# A nanobody against an S1-like domain: reading the interface

The starting design is a 124-residue nanobody that lays its three CDR loops across the strands and neighbouring loops of its target, an S1-like domain-containing protein from the PVC group. Every structure and binding effect described here is an in silico prediction, with nothing measured.

Target sequence: MCKKEIIRLDAKVEGVISESVFRAVLANGHKLVAFAGRENKERACPIRLGDTIQVRMSPYDMSMGQIVWDSEIEANT

Starting nanobody: QVQLVESGGGLVQAGDSLRLACAASGITYKDYIWGWFRQAPGKEREYIARILNTVDKPYYADSVKGRYTISRDNAKNTAYLQMNSLKPEDTANYYCAAIAIEDYDPDGYDFAYWGQGTQVTVSS

In silico complex, binder last:
């Protein structure tokens, strides 16, 4: 719960579960569930099979990642 | 108004098994996460297991991995925690929790909805 560095990685969409939840795979073959946060739900609507997305993940639970967009990365502090 | 009610706690001997259940009402989210937490006397709350309603690929903390199994029955809006090979150090108040996946934050474990807890006591 302390200030831990969260991991940000690119993933490729390999399946659509719902409007905001996807199966994805990292470059090293690691599979995860990617999801859009509430504030980004509409930005996830155009995401399709084969798209590349960026996810933020805990290093202690890499089975799930929250989808982030470049503007969120630039605003990050 | 989501309500979660735990059941199945009790007093058992070391080495025994116990099955907890968490019944939910009022969940309207399509995609959500079940969590199990525990808090022993004088210790911080520990996040021990999680499962999504849509994907059968659970997460476990190292302290319980291999001994506990989380599952759910979506038709009954119920999550379960099967606890095997119980040890005295597993003695704690066990809480179920839920959150819509869109409200989940990977760098935090603040779930939106919580049960009242069920006590598990393991005697040596």
């Amino acid at each position: 719960m302390c200030k831990k560095e969260i991991i940000r990685l690119d993933a490729k969409v390999e399946g659509v579960i719902s409007e905001s939840v996807f199966r994805a795979v990292l470059a090293n073959g690691h599979k995860l569930v990617a999801f859009a946060g509430r504030e980004n739900k509409e930005r996830a609507c155009p995401i399709r099979l084969g798209d590349t997305i960026q996810v933020r993940m805990s290093p202690y639970d890499m089975s799930m990642g929250q989808i982030v967009w470049d503007s969120e990365i630039e605003a990050n502090t | 108004q989501v309500q979660l009610v735990e059941s199945g706690g009790g007093l058992v001997q070391a080495g025994d098994s116990l099955r907890l259940a968490c019944a939910a009402s009022g969940i309207t989210y399509k995609d959500y996460i079940w969590g199990w937490f525990r808090q022993a006397p004088g210790k911080e709350r520990e996040y021990i297991a999680r499962i999504l309603n849509t994907v059968d690929k659970p997460y476990y903390a190292d302290s319980v991995k291999g001994r506990y199994t989380i599952s759910r029955d979506n038709a009954k809006n119920t999550a379960y925690l099967q606890m095997n090979s119980l040890k005295p150090e597993d003695t704690a108040n066990y809480y179920c929790a839920a959150i819509a996946i869109e409200d989940y934050d990977p760098d935090g474990y603040d779930f939106a909805y919580w049960g009242q807890g069920t006590q598990v006591t393991v005697s040596s």

Residues are numbered sequentially along each chain, without an antibody numbering scheme.

At the centre, the nanobody's I33, L52, I101, Y104 and P106 cover a hydrophobic patch that includes the target's V21, F35 and M64. Charges surround it. The acidic CDR3 residues E102, D103, D105 and D107 meet the target's R38, K41 and R56, while R50 in CDR2 pairs with the target's D61. In each round, a script makes substitutions in the incumbent, the best design so far, and the result is compared with it.

## CDR2 and the hydrophobic patch

Round 1 tries Y59->L in CDR2, where the tyrosine rests against the target's D61. Predicted binding is unchanged, and the starting design remains the incumbent. Leucine leans on the same aspartate, while hydrogen bonds appear and packing is lost elsewhere. The tyrosine ring seems to supply little that leucine cannot.

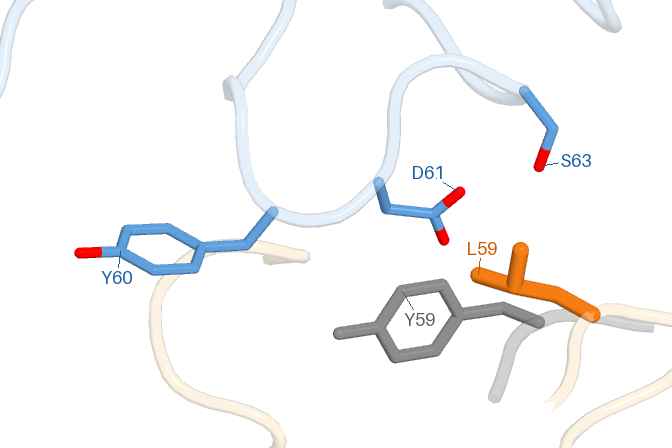
Y59->L beside the target's Y60, D61 and S63, with the old side chain gray, the new one orange and target residues blue. In every panel, a dashed line is a polar contact in that particular model; only those that persist from model to model count as bonds in the text.

Round 2 combines R50->Y and Y104->L. The arginine forms a salt bridge with the target's D61, hydrogen-bonds to S63 and touches M64; the tyrosine lies on the target's F35 and M64. The predicted effect is strongly negative, and both are discarded. The model cannot place this nanobody with confidence, so there are no new contacts to read. Losing a charge pair and a central ring together could explain this, but their shares cannot be separated.

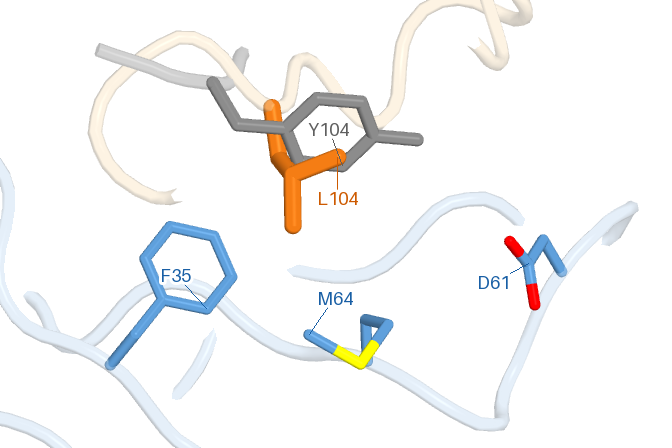
Y104->L with the target's F35, D61 and M64.

Round 3 pairs Y59->H with I101->V. The tyrosine touches the target's D61, and the isoleucine sits among the target's V21, F35 and M64. Predicted binding is improved, and the double variant becomes the incumbent. Histidine keeps the D61 contact and adds a hydrogen bond to the backbone of the target's Y60. Valine touches only F35, and the nanobody's E102 now reaches the target's S20. The backbone bond is a plausible source of the gain, though this round cannot credit either substitution alone.

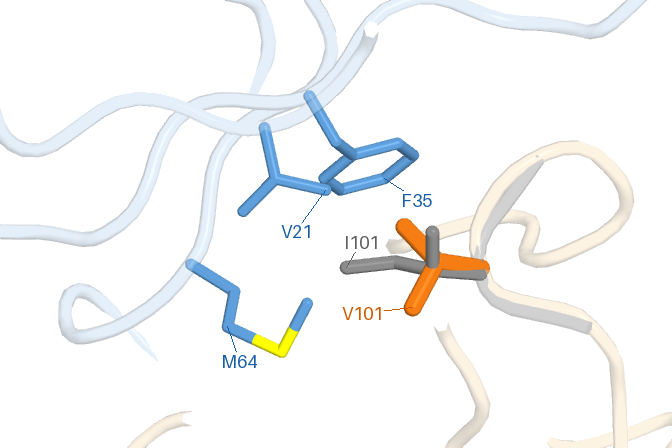
I101->V with the target's V21, F35 and M64.

In round 4, K57->N replaces a CDR2 lysine that lies against the target's S63. The modelled interaction gets stronger, so N57 is carried forward. Asparagine settles against the target's V33 instead. A short, neutral side chain may fit more easily beside this hydrophobic strand residue than a long, charged one.

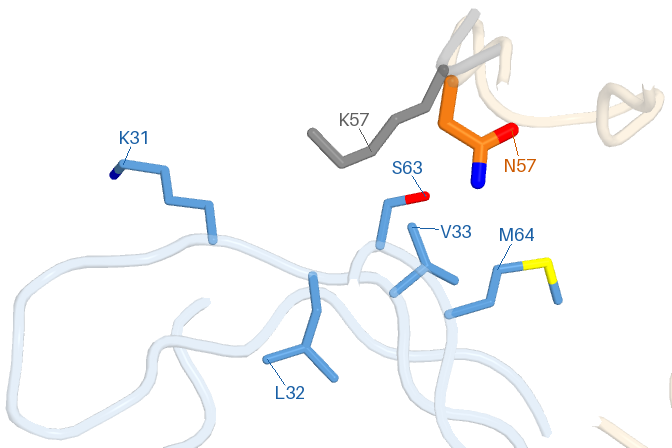
K57->N near the target's V33, S63 and M64.

## The flanks of the patch

Round 5 introduces P106->W in CDR3, where proline nestles against the target's F35 and Q66. The variant is less likely to bind, by the model, and proline stays. Tryptophan spreads over the target's I6, R56, M57 and S58, but the nanobody's D105 and D107 lose their salt bridges to R56. The large ring probably intrudes on those pairings, and the loop also gives up proline's backbone rigidity.

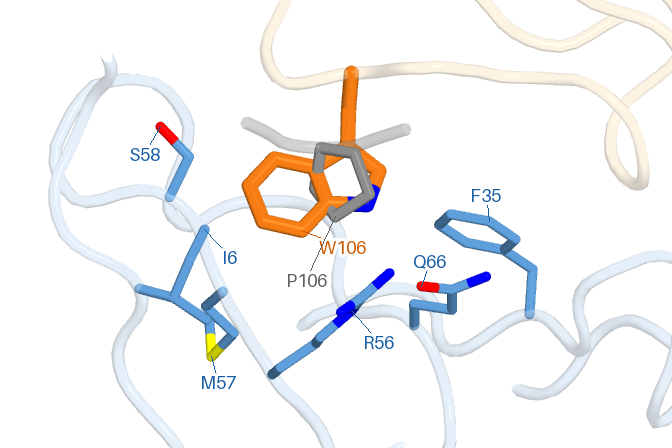
P106->W among the target's I6, F35, R56, M57, S58 and Q66.

Round 6 moves to CDR1 with D31->W. The aspartate hydrogen-bonds to the target's S18 and touches V21. The calculation disfavors this substitution, and it is dropped. Tryptophan covers the target's I17, S18 and V21 without making the hydrogen bond, and the nanobody's V55 loses contact with I17. Extra nonpolar surface seems a poor trade for a partner to the serine hydroxyl.

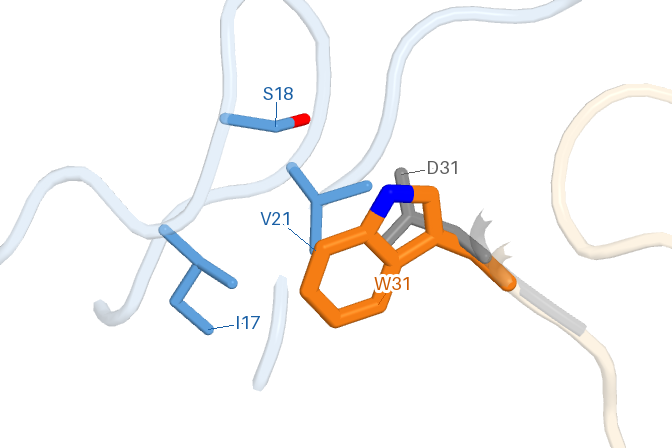
D31->W with the target's I17, S18 and V21.

Round 7 makes R50->K, exchanging the arginine that engages the target's D61, S63 and M64. The predicted effect is positive, and K50 joins the incumbent. Lysine keeps the salt bridge to D61 and the hydrogen bond to S63 but leaves M64. Around it, the nanobody's V101 picks up M64, L52 shifts from M64 to V33, and Y109 hydrogen-bonds to D61. The slimmer cation may preserve the polar contacts while letting its neighbours settle better.

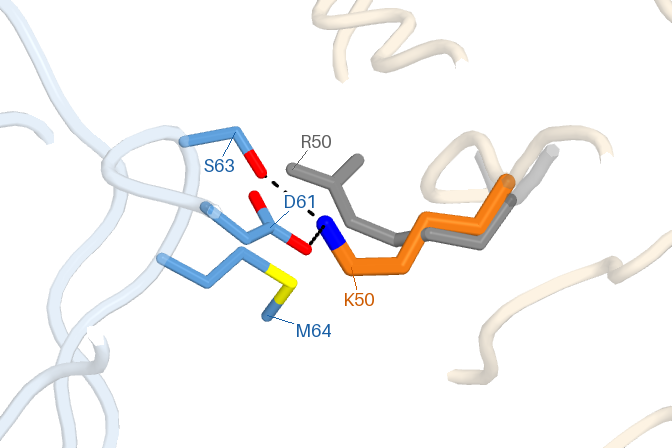
R50->K with the target's D61, S63 and M64.

## CDR3 and the target's basic residues

Round 8 tests T54->D together with E102->R. The threonine only grazes the target's I17. The glutamate forms salt bridges with the target's R38 and K41, and its backbone hydrogen-bonds to that of R38. Predicted binding is reduced, so neither is kept. D54 remains peripheral, while R102 retains the backbone bond but places a positive charge close to R38. Repulsion is a likely cause, although a cost from the aspartate cannot be excluded.

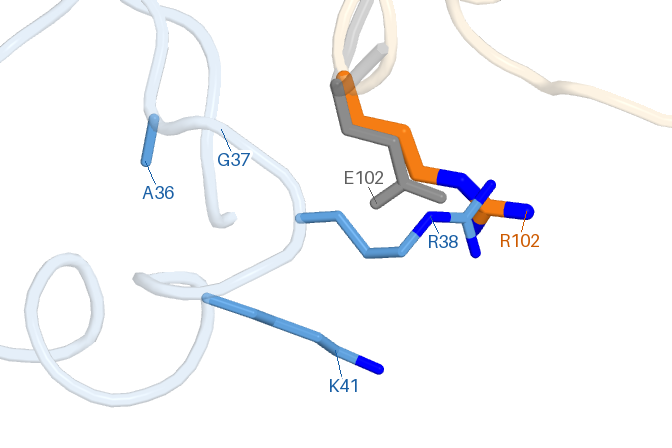
E102->R beside the target's A36, G37, R38 and K41.

Round 9 tries D105->W, replacing an aspartate that forms a salt bridge with the target's R56. The modelled interaction gets weaker, and the incumbent stands. Tryptophan lies against the target's R56 and Q66. An aromatic ring can pack well on arginine, but here that apparently does not repay the lost charge pair.

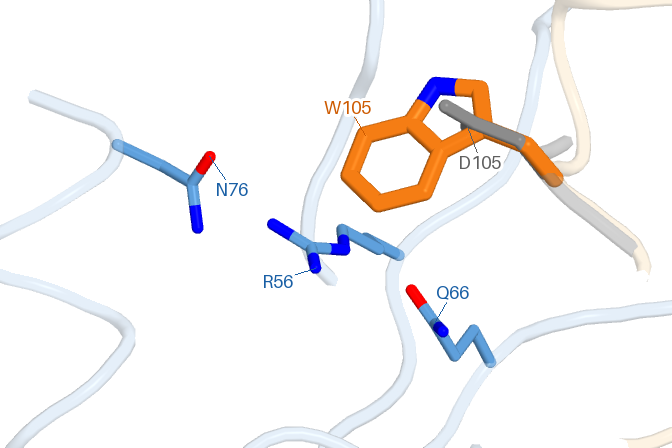
D105->W near the target's R56 and Q66.

Round 10 changes the same R56 partner with D105->Y. This too is disfavored by the calculation and set aside. Tyrosine scarcely reaches the target's R56 and Q66, and other contacts loosen, including that of the nanobody's V101 with the target's M64. Both aromatics remove the salt bridge, which suggests that the charge is what matters here.

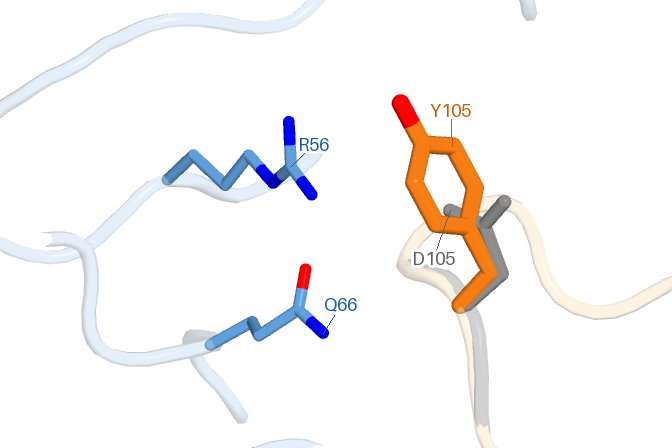
D105->Y with the target's R56 and Q66.

In round 11, D103->E lengthens an acid paired with the target's R38. The predicted effect is neutral, so D103 remains. Glutamate makes the same salt bridge, perhaps because the flexible arginine can accommodate either length.

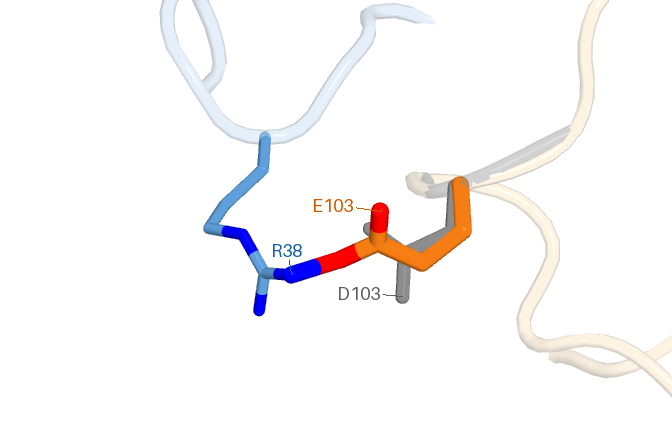
D103->E facing the target's R38.

Round 12 returns to the proline on the target's F35 and Q66 with P106->Y. By the model, the variant is less likely to bind, and it is not retained. Tyrosine keeps both contacts and extends to the target's I6, R56, M57 and S58. The nanobody's D107 gains a salt bridge to the target's K4, but D105 loses its bridge to R56. Tryptophan at 106 breaks that same bridge, so bulk here probably costs more than its added packing earns.

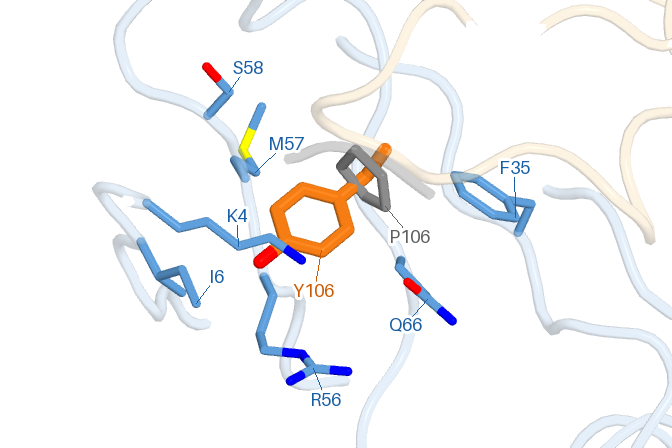
P106->Y among the target's K4, I6, F35, R56, M57, S58 and Q66.

## The core and its polar border

Round 13 makes Y104->Q, changing the ring that spans the target's F35 and M64. Predicted binding is reduced, and tyrosine is kept. Glutamine touches only F35, while the nanobody's P106 slips off F35 and K50 loses its hydrogen bond to the target's S63. A narrow polar side chain seems unable to cover the patch or support its neighbours as the ring does.

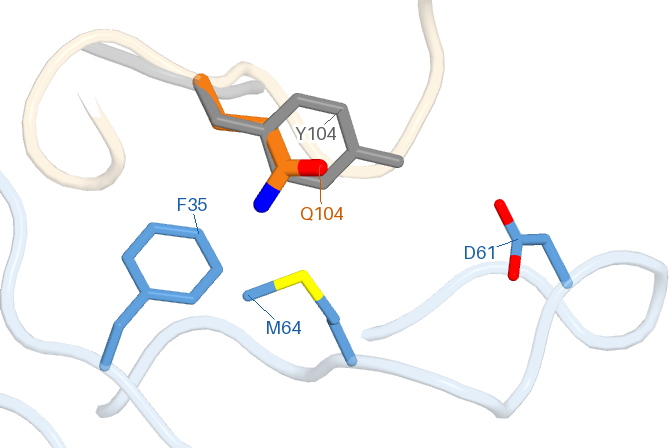
Y104->Q with the target's F35, D61 and M64.

Round 14 applies H59->Y, restoring the original residue in place of a histidine that touches the target's D61 and bonds to the Y60 backbone. The predicted effect is negative, so H59 stays. Tyrosine still touches D61, but the backbone bond disappears, as do the contacts of the nanobody's Y109 with D61. This reversal shows that histidine contributes in the current design, probably through that bond. It leaves the contribution of V101 unresolved.

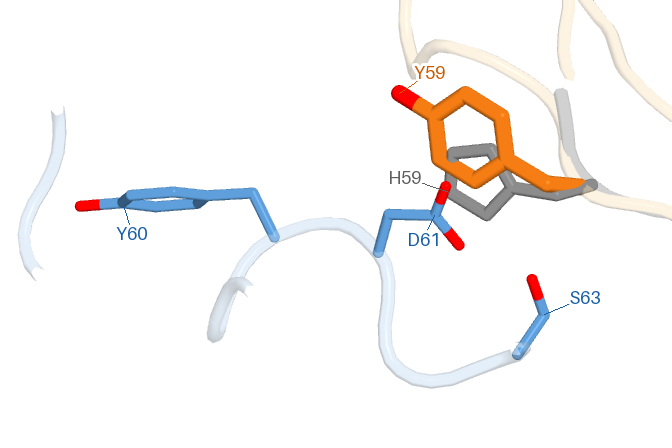
H59->Y beside the target's Y60, D61 and S63.

Round 15 tests E102->Q, neutralizing the glutamate that pairs with the target's R38 and K41. The modelled interaction is about as strong as before, and the incumbent keeps E102. Glutamine loses the salt bridges, holds the backbone bond to R38 and hydrogen-bonds to the target's S20. The negative charge therefore looks dispensable, at least when another polar contact replaces it.

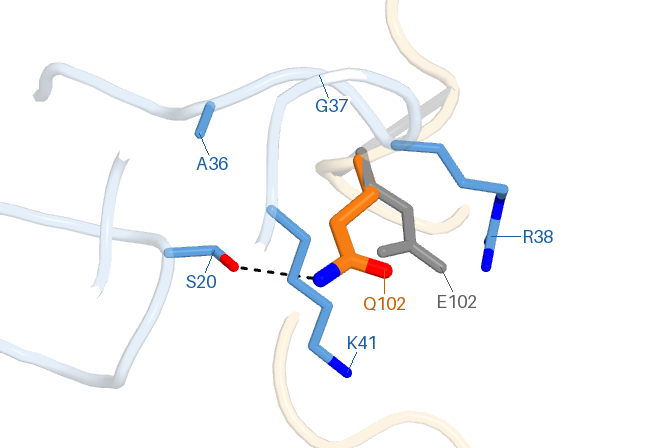
E102->Q with the target's S20, R38 and K41.

Round 16 revisits the tyrosine on the target's F35 and M64 with Y104->R. The calculation disfavors it, leaving the incumbent in place. Arginine touches F35 and forms a salt bridge with the target's D61, but both it and the nanobody's V101 lose M64. As with glutamine, the likely cost is poorer hydrophobic cover, which even a new charge pair does not offset.

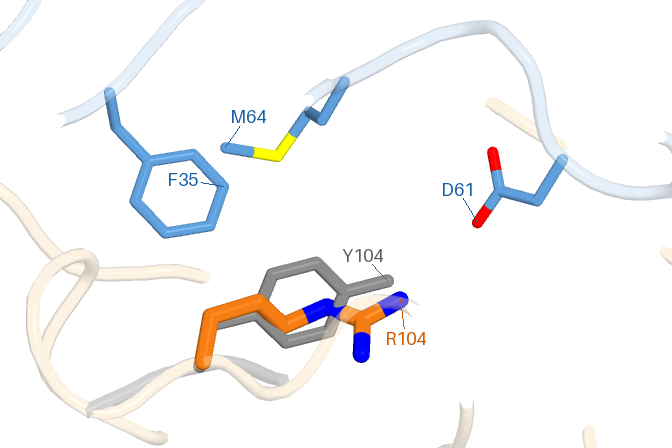
Y104->R with the target's F35, D61 and M64.

## The rim of the interface

Round 17 combines D31->E and T54->I. The aspartate bonds to the target's S18 and touches V21, while the threonine just brushes the target's I17. Predicted binding is essentially unchanged, and neither is adopted. Glutamate preserves the aspartate's contacts and isoleucine packs against I17, but the nanobody's V101 loses the target's M64. Both may be tolerated, or their effects may cancel.

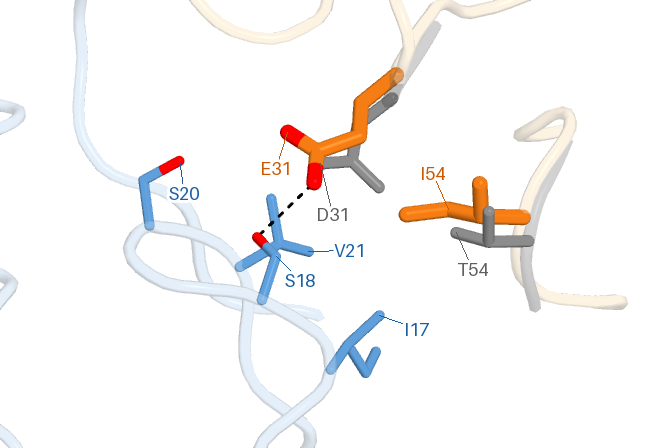
D31->E and T54->I near the target's I17, S18, S20 and V21.

Round 18 changes that threonine at the edge of the target's I17 on its own, with T54->N. The calculation shows no clear preference, so T54 stays. Asparagine is just as loosely associated with I17, suggesting that this position carries little of the interface.

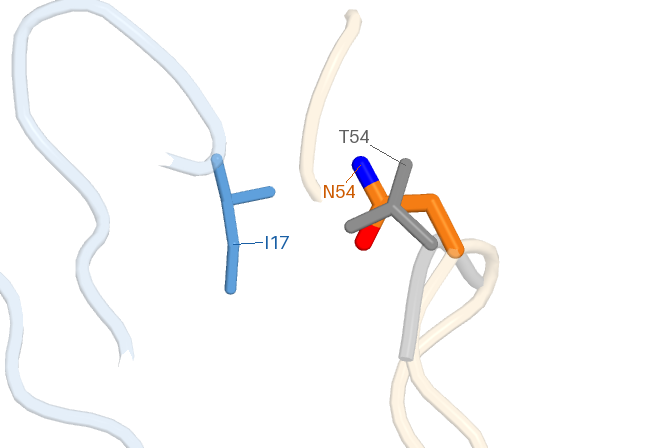
T54->N beside the target's I17.

Round 19 tries D107->A, trimming an aspartate that touches the target's I6 and forms a salt bridge with R56. The variant is about as likely to bind, by the model, and the incumbent is retained. Alanine keeps the I6 contact and gives up the bridge. The nanobody's D105 still pairs with R56, which may make a further acid redundant.

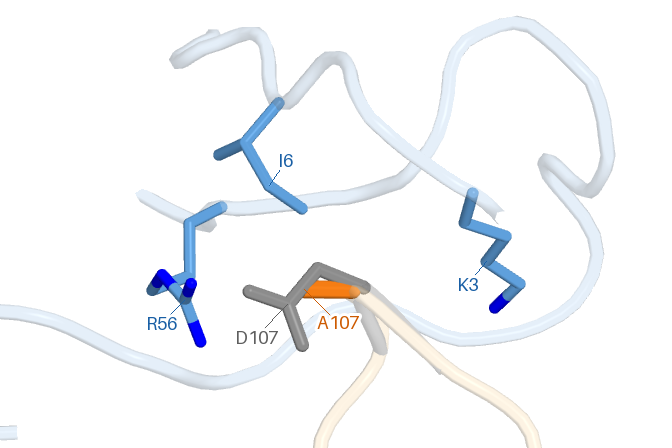
D107->A with the target's K3, I6 and R56.

## What the target wants

The best design is the incumbent established in round 7, carrying R50->K, K57->N, Y59->H and I101->V. Its predicted binding is greatly improved over the start, and its interface is modelled with confidence.

Final nanobody: QVQLVESGGGLVQAGDSLRLACAASGITYKDYIWGWFRQAPGKEREYIAKILNTVDNPHYADSVKGRYTISRDNAKNTAYLQMNSLKPEDTANYYCAAIAVEDYDPDGYDFAYWGQGTQVTVSS

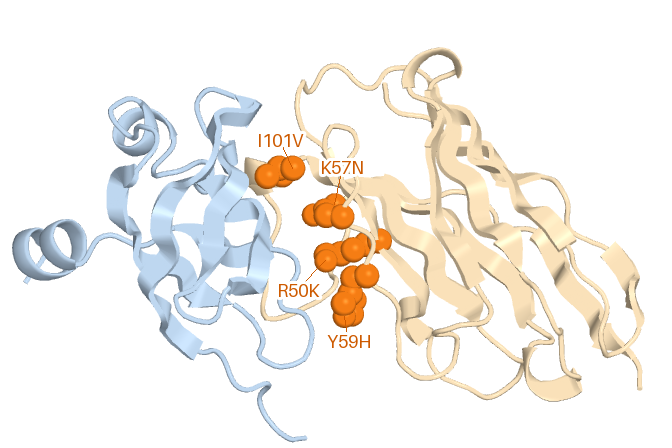
The final complex, with the target pale blue, the nanobody pale orange and side chains that differ from the start as orange spheres.

The predictions favor hydrophobic cover over the target's F35 and M64. On the nanobody, tyrosine at 104 serves better than glutamine or arginine, flanked by V101 and a compact proline at 106. In CDR2, they favor lysine at 50 for the target's D61 and S63, histidine at 59 for the Y60 backbone, and asparagine at 57 beside V33.

The acids are unequal. The nanobody's D105, paired with the target's R56, appears the most valuable, since every variant that breaks this bridge is disfavored. Position 103 accepts either acid opposite the target's R38, and position 31 appears to accept either opposite S18. Positions 102 and 107 can each lose their charge with little predicted cost, and 54 looks permissive.

The calculations argue against tryptophan at nanobody position 31, large aromatics at 105 or 106 and, less certainly, a positive charge at 102 beside the target's R38. Throughout, they favor compact side chains that preserve the polar pairings around the hydrophobic centre over bulkier ones that merely touch more of the target.